Designing a minibinder against a DUF2267 protein

The target is a DUF2267 domain-containing protein from Phytohabitans, possibly a single domain of it.

Target sequence: MATNKPHGYLGDTIEKTDVLLKDIESELGLPKERRDLSYKAMRAVLHALRDRLGVEESAQLAAQLPTLVRGAYYEGWQPETVPVKMSREEWLQRVYVECPLDVKGGTPRLVQAVLGSLSRHVTRGEWDDVRASLPDDYASMIP

Starting minibinder: GREKYEEILEGLRRGADILVAFFKLGELLQDYEDDEVDDDSKAVIKRAIVAALKVIDRKGAMVEELREEMREEFPDVFEEFEEEMANQ

Here is the predicted structure of the unmutated complex.
């Protein structure tokens, strides 16, 4: 019998994505049978982050994401429009519109959980560059 | 049974986001290789796999490493995928 779980490359990117989602689920207290919620949370935060970053920084971050996550990151991206200048409140609104999930601590807490997970899967230097690219008033949500 | 795969296929054809497409692709490939899955179901699974690959490709995520892996590990599926892309 072949042991070809969809794996080599496909299995690896799915597995790395599972780790990211498990982190988010654990942090937000989401039930494991609702993996769709952690998906939507991750995607919404990725899209909001992507749109606030310039093209060069966005490309550098994306290169460190698992293939599946990088695909999600770029979905619907309009590089000619970035960085989209937004207040903290406008940025959080974008997250909530795409993922209207009410968690304890609100959308800022959801953002913290997703970015916390992401920060553990990219190099420290790259994460420092992301943090330096964002407005200071985002700081409480950025690990 | 077979009916769940028909629902998955229909969902992918209506347009799924890239995360759904990747996760469904992984599940479908496992079932495609499962000797306990009947041939009628495998025929639907094959079509669903092709649909998932088309979503991934259309959204720009069919990187060369994934393409090569599909070609090497699942040549019958990949051939059908390529034929369908050529006919678009």
């Amino acid at each position: 019998m072949a042991t070809n779980k969809p794996h080599g490359y496909l299995g690896d990117t799915i597995e790395k994505t599972d780790v990211l989602l498990k982190d988010i689920e654990s942090e937000l207290g989401l039930p494991k049978e609702r993996r769709d919620l952690s998906y939507k949370a991750m995607r919404a935060v990725l899209h909001a982050l992507r749109d606030r970053l310039g093209v060069e920084e966005s490309a550098q971050l994306a290169a460190q994401l698992p293939t599946l996550v990088r695909g999600a990151y770029y979905e619907g991206w309009q590089p000619e429009t970035v960085p989209v200048k937004m207040s903290r409140e406008e940025w959080l609104q974008r997250v909530y519109v795409e993922c209207p999930l009410d968690v304890k601590g609100g959308t800022p807490r959801l953002v913290q959980a997703v970015l916390g997970s992401l920060s553990r899967h990219v190099t420290r230097g790259e994460w420092d560059d992301v943090r330096a690219s964002l407005p200071d008033d985002y700081a409480s949500m950025i690990p | 049974g077979r009916e769940k795969y028909e629902e998955i296929l229909e969902g992918l054809r209506r347009g799924a986001d890239i995360l759904v497409a990747f996760f469904k692709l992984g599940e479908l490939l496992q079932d495609y290789e499962d000797d306990e899955v009947d041939d009628d179901s495998k025929a639907v699974i094959k079509r669903a796999i092709v649909a998932a690959l088309k979503v991934i490709d259309r959204k720009g995520a069919m990187v060369e490493e994934l393409r090569e892996e599909m070609r090497e590990e699942f040549p019958d599926v990949f051939e059908e995928f390529e034929e369908e892309m050529a006919n678009q």

All structures and binding effects here are computed rather than measured, and may be mistaken.

1. What happens when I18A shortens a side chain in the binder's second helix? The substitution is predicted to be strongly deleterious. Ile18 rests against the target's Gly71 and Ala72, whereas the alanine variant has no reliable docking arrangement. Such small target residues leave room for a partner to approach, and a methyl group probably cannot fill that space. The starting design remains the current lead.

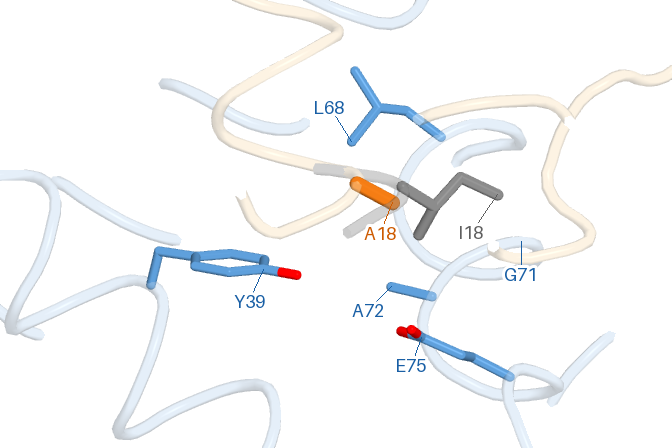
I18A beside target Gly71 and Ala72, with the old side chain in gray, the new one in orange and target residues in blue. The close-ups each come from a single predicted structure, whose polar contacts are dashed; the discussion ignores those that don't recur across predictions.

2. How does F22L, further along the same helix, compare? This variant is a far poorer predicted binder and is dropped. The binder's Phe22 lies against target Leu10, Thr13 and Leu68, but with leucine the complex cannot be modelled with confidence. Both side chains are hydrophobic, so the ring's size and flat shape seem to matter.

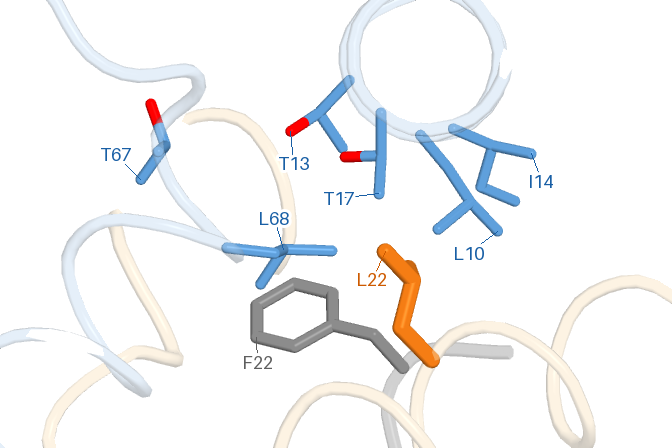
F22L among target Leu10, Thr13 and Leu68.

3. What does reversing a charge in the fourth helix with E69R do? It is predicted to be severely deleterious, so glutamate stays. The binder's Glu69 touches target Gly8 and Tyr9 and hydrogen bonds to the backbone of Tyr9 and Leu10. A carboxylate is well suited to accepting bonds from backbone NH groups, while arginine is a donor. That mismatch may be why the variant finds no convincing position on the target.

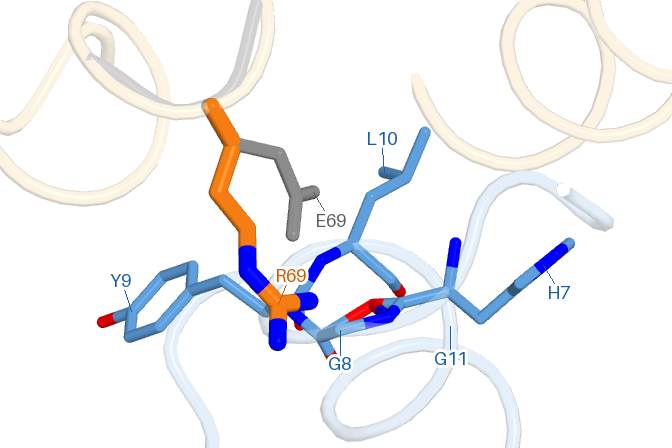
E69R, laid onto the earlier design's pose, near target Gly8, Tyr9 and Leu10.

4. What follows when L19S puts a small polar residue in the second helix? The predicted effect is neutral, and the current lead is unchanged. The binder's Leu19 touches target Tyr39, Met42, Leu68 and Ala72, while serine keeps only Tyr39. Binder Leu66 also loses touch with target Leu10. These losses do not explain the unchanged result, but they caution that a well-connected residue can be replaceable.

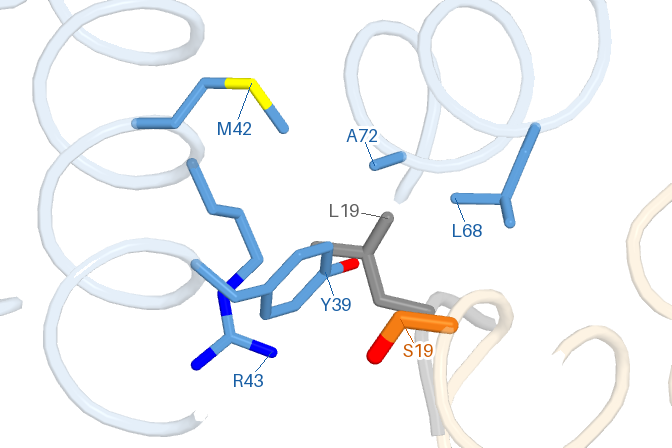
L19S near target Tyr39, Met42, Leu68 and Ala72.

5. How does the binder's fourth helix respond to L66R? The variant is a much poorer predicted binder and is set aside. Leu66 sits against the target's Tyr9 and Leu10, and with arginine no dependable complex emerges. A long, charged side chain is plausibly a poor match for this largely nonpolar patch.

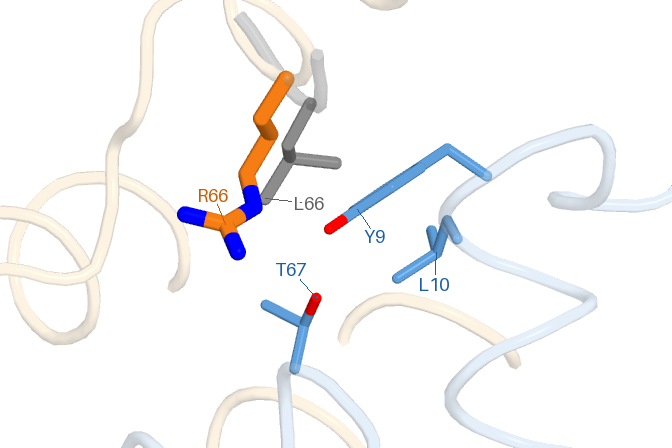
L66R, laid onto the earlier design's pose, beside target Tyr9 and Leu10.

6. And what of an aromatic ring at that position, with L66Y? This too is predicted to be strongly deleterious. The binder's leucine fits against target Tyr9 and Leu10, but tyrosine leaves the docking uncertain. Since tyrosine is uncharged, charge alone cannot account for both results. The site probably favors a compact aliphatic shape, and Leu66 is retained.

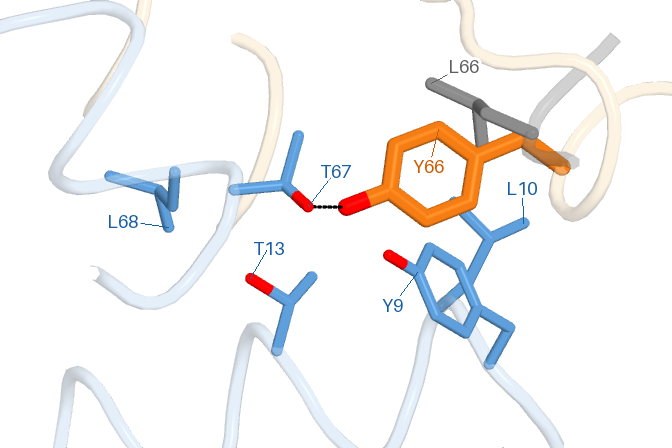
L66Y near target Tyr9, Leu10 and Leu68.

7. What comes of exchanging a ring for a charge in the second helix, with F23K? The substitution is predicted to be beneficial, and this variant becomes the current lead. The binder's Phe23 contacts target Thr17, Asp18, Tyr39 and Leu68. Lysine instead lies along target Ile14 and forms a salt bridge with Asp18, though it also approaches the like-charged Arg35. Nearby, binder Ile18 trades target Ala72 for Leu68, and binder Leu19 reaches target Leu21. A flexible chain may suit this partly charged surface better than a rigid ring, and may let its neighbors resettle.

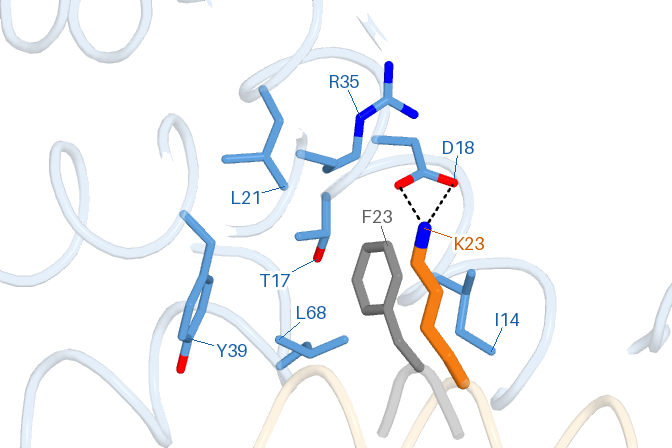
F23K among target Ile14, Thr17, Asp18, Arg35 and Tyr39.

8. Does moving a side-chain branch, with I18L, make a difference? The variant is a better predicted binder and takes over as the current lead, carrying Lys23 with it. Binder Ile18 touches target Leu68 and Gly71, while leucine touches only Gly71. Elsewhere, binder Lys59 gains packing against target Glu75, and binder Leu19 loses target Leu68. These shifts offer no clear explanation. Leucine keeps the bulk that alanine lacks and generally suits helices better than isoleucine, which may contribute.

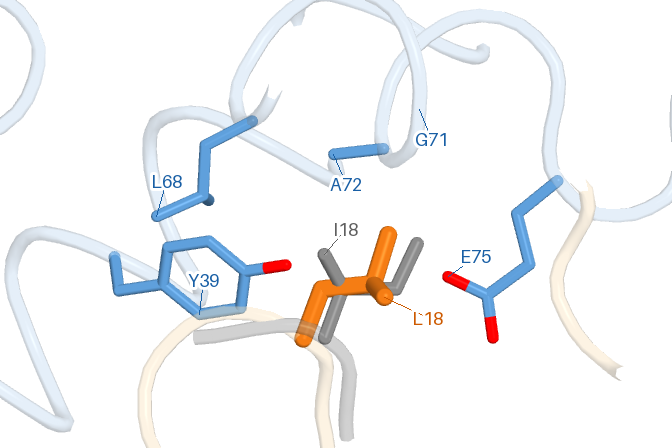
I18L beside target Leu68, Gly71 and Ala72.

9. What happens when K23M removes the charge at binder position 23? The change is predicted to be neutral, and lysine stays. Methionine only grazes target Ile14 and Asp18, giving up the salt bridge but also the unfavorable closeness of a positive charge to target Arg35. Binder Leu19 picks up that arginine, while binder Lys59 stops packing against target Glu75. The salt bridge thus appears dispensable, and the earlier gain may owe more to replacing the ring with a flexible chain.

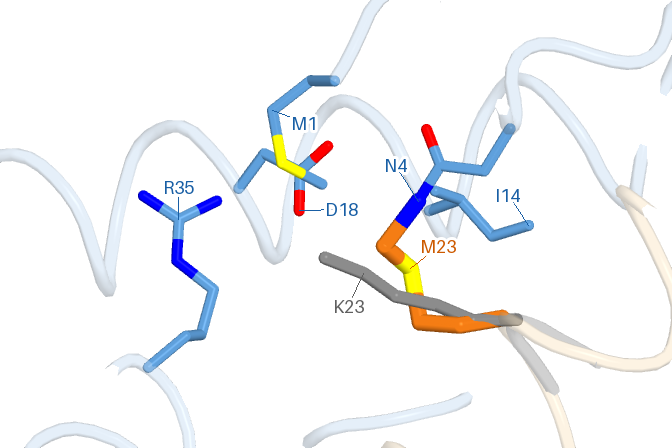
K23M near target Ile14, Asp18 and Arg35.

10. How does Q30S, later in the binder's second helix, fare? It is neither a better nor a poorer predicted binder, and is not adopted. Gln30 brushes the target's Asn4, and serine brushes His7 instead. Such glancing encounters near the start of the target chain probably contribute little.

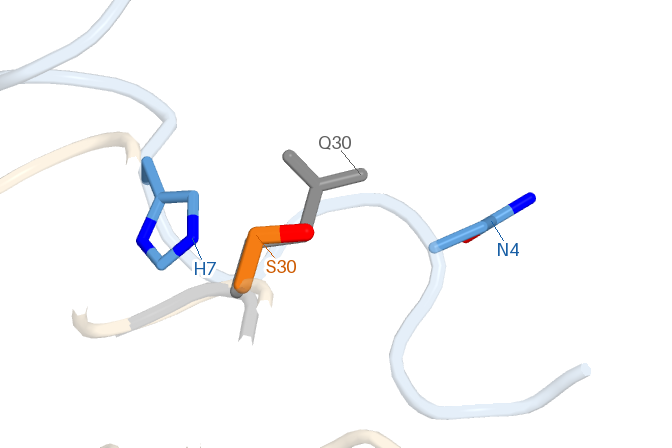
Q30S near target Asn4 and His7.

11. What does E33I do at the end of that helix? Its predicted effect is neutral, leaving the current lead in place. Although binder Glu33 touches target Asn4 in the starting design, it has no lasting contact in the current lead, and neither does isoleucine. The added hydrophobic surface apparently finds no partner.

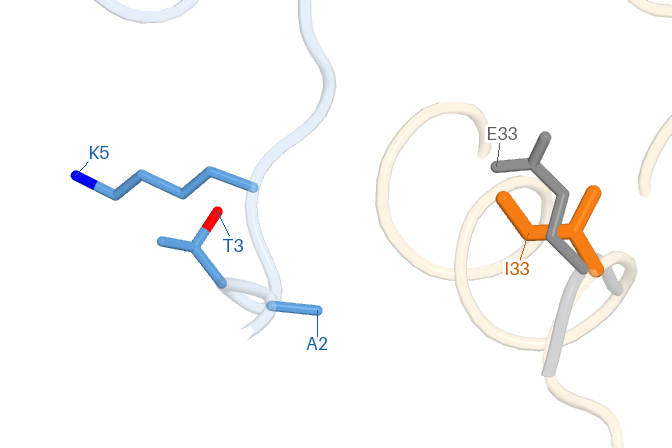
E33I with target Ala2, Thr3 and Lys5.

12. What if V63P places proline in the loop before the binder's fourth helix? Predicted binding is essentially unchanged, and valine is kept. Both residues nestle against target Tyr9 and Thr67. Binder Gln30 gains a contact with target Lys5, while binder Lys59 loses its packing on target Glu75. Proline presumably offers a similar small nonpolar surface, and the loop seems to accommodate its constrained backbone.

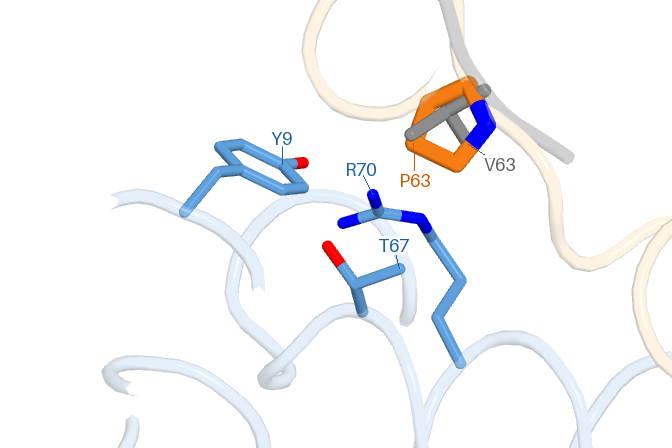
V63P beside target Tyr9, Thr67 and Arg70.

13. Does D34N, in the loop after the binder's second helix, alter anything? It is predicted to be neutral and is not carried forward. Neither aspartate nor asparagine maintains contact with the target, so removing the charge probably has little to act on.

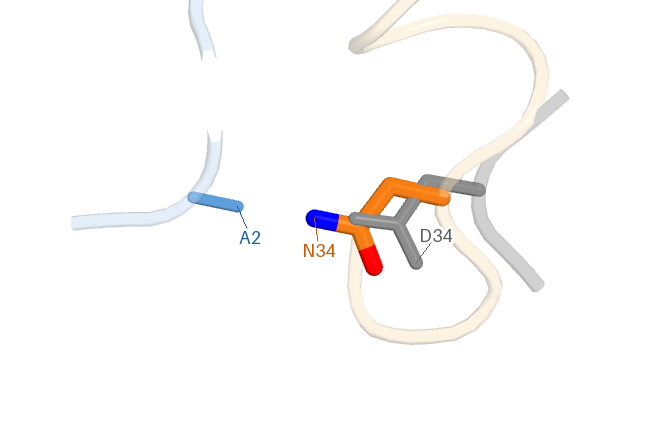
D34N with target Ala2.

14. How does binder position 19 respond to L19K? The variant is a far poorer predicted binder, so leucine remains. In the current lead, Leu19 touches target Leu21 and Tyr39. Lysine keeps both and adds Leu68, and binder Lys23 no longer sits close to target Arg35, so the contacts alone do not explain the decline. Serine's tolerance here, albeit in the starting design, suggests that polarity itself is acceptable. The likelier cost is confining a long, charged side chain among largely nonpolar neighbors.

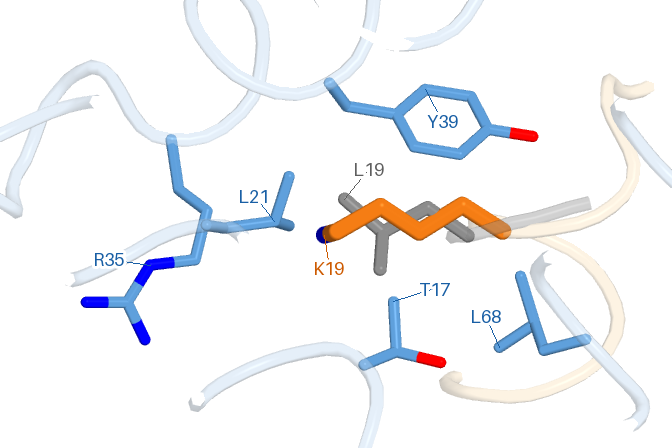
L19K among target Leu21, Arg35, Tyr39 and Leu68.

15. What is the effect of E65K, a charge reversal in the binder's fourth helix? It is predicted to be neutral, and the current lead stands. Glutamate and lysine both lean on target Tyr9, probably through the methylene groups they share. Unlike binder Glu69, this glutamate makes no hydrogen bond to the target's backbone, which may explain the different response.

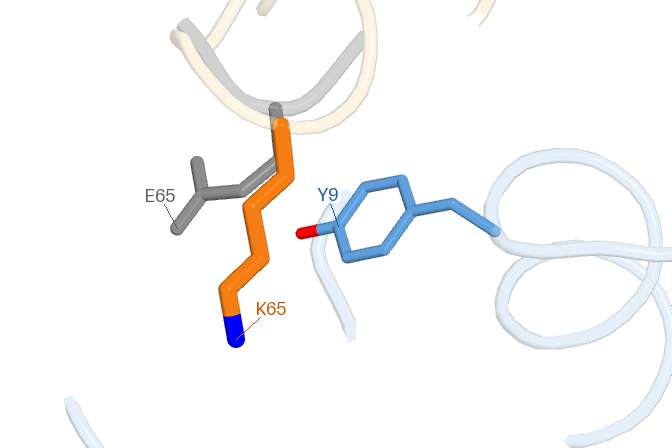
E65K beside target Tyr9.

16. What about the opposite reversal, K4E, in the binder's first helix? This variant is an equivalent predicted binder and is not taken up. Position 4 lies away from the interface, and neither side chain engages the target. Its charge appears to matter little.

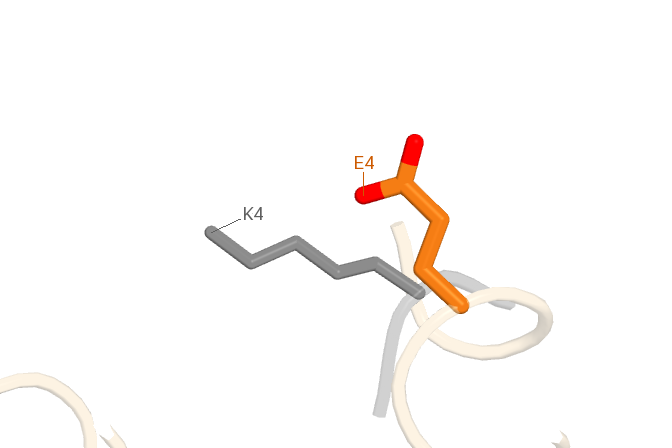
K4E, with no target residue close enough to be drawn.

17. What does D17N do in the loop leading into the binder's second helix? The prediction is neutral, so aspartate stays. Binder Asp17 forms a salt bridge with target Arg43 in the starting design, but in the current lead it simply rests against target Tyr39. Asparagine has nearly the same shape and preserves that contact, suggesting the charge is unnecessary here.

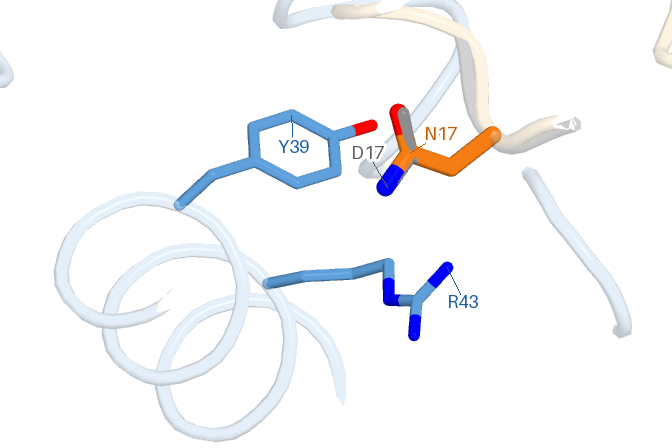
D17N near target Tyr39 and Arg43.

The best design overall carries F23K+I18L. It is a far better predicted binder than the starting design, and its interface is modelled with confidence.

Final minibinder: GREKYEEILEGLRRGADLLVAFKKLGELLQDYEDDEVDDDSKAVIKRAIVAALKVIDRKGAMVEELREEMREEFPDVFEEFEEEMANQ

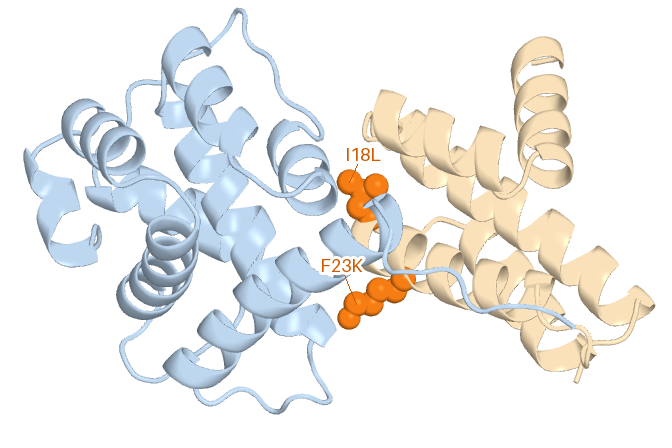
The whole final complex, with the target in pale blue, the binder in pale orange and side chains that differ from the start as orange spheres.

What, then, does this target want from a binder? The predictions favor closely matched side chains from the binder's second and fourth helices. Binder position 22 does best with phenylalanine against target Leu10, Thr13 and Leu68, and position 66 with leucine against target Tyr9 and Leu10. Binder position 69 favors glutamate, which can accept hydrogen bonds from the backbone of those same residues. Binder position 18 favors aliphatic bulk over target Gly71, with leucine preferred to isoleucine. At binder position 23, near target Ile14 and Asp18, flexible lysine is preferred to phenylalanine, and methionine serves about as well as lysine.

Other binder positions allow more freedom. Position 63 accepts valine or proline, position 65 glutamate or lysine, and position 17 aspartate or asparagine. Position 19 accepts leucine or, in the starting design, serine. The substitutions tried at 4, 30, 33 and 34 make little predicted difference, while Leu25 and Lys59 touch the target but remain untested. The predictions argue against shrinking binder positions 18 or 22, placing arginine or tyrosine at 66, and introducing lysine at 19 or arginine at 69.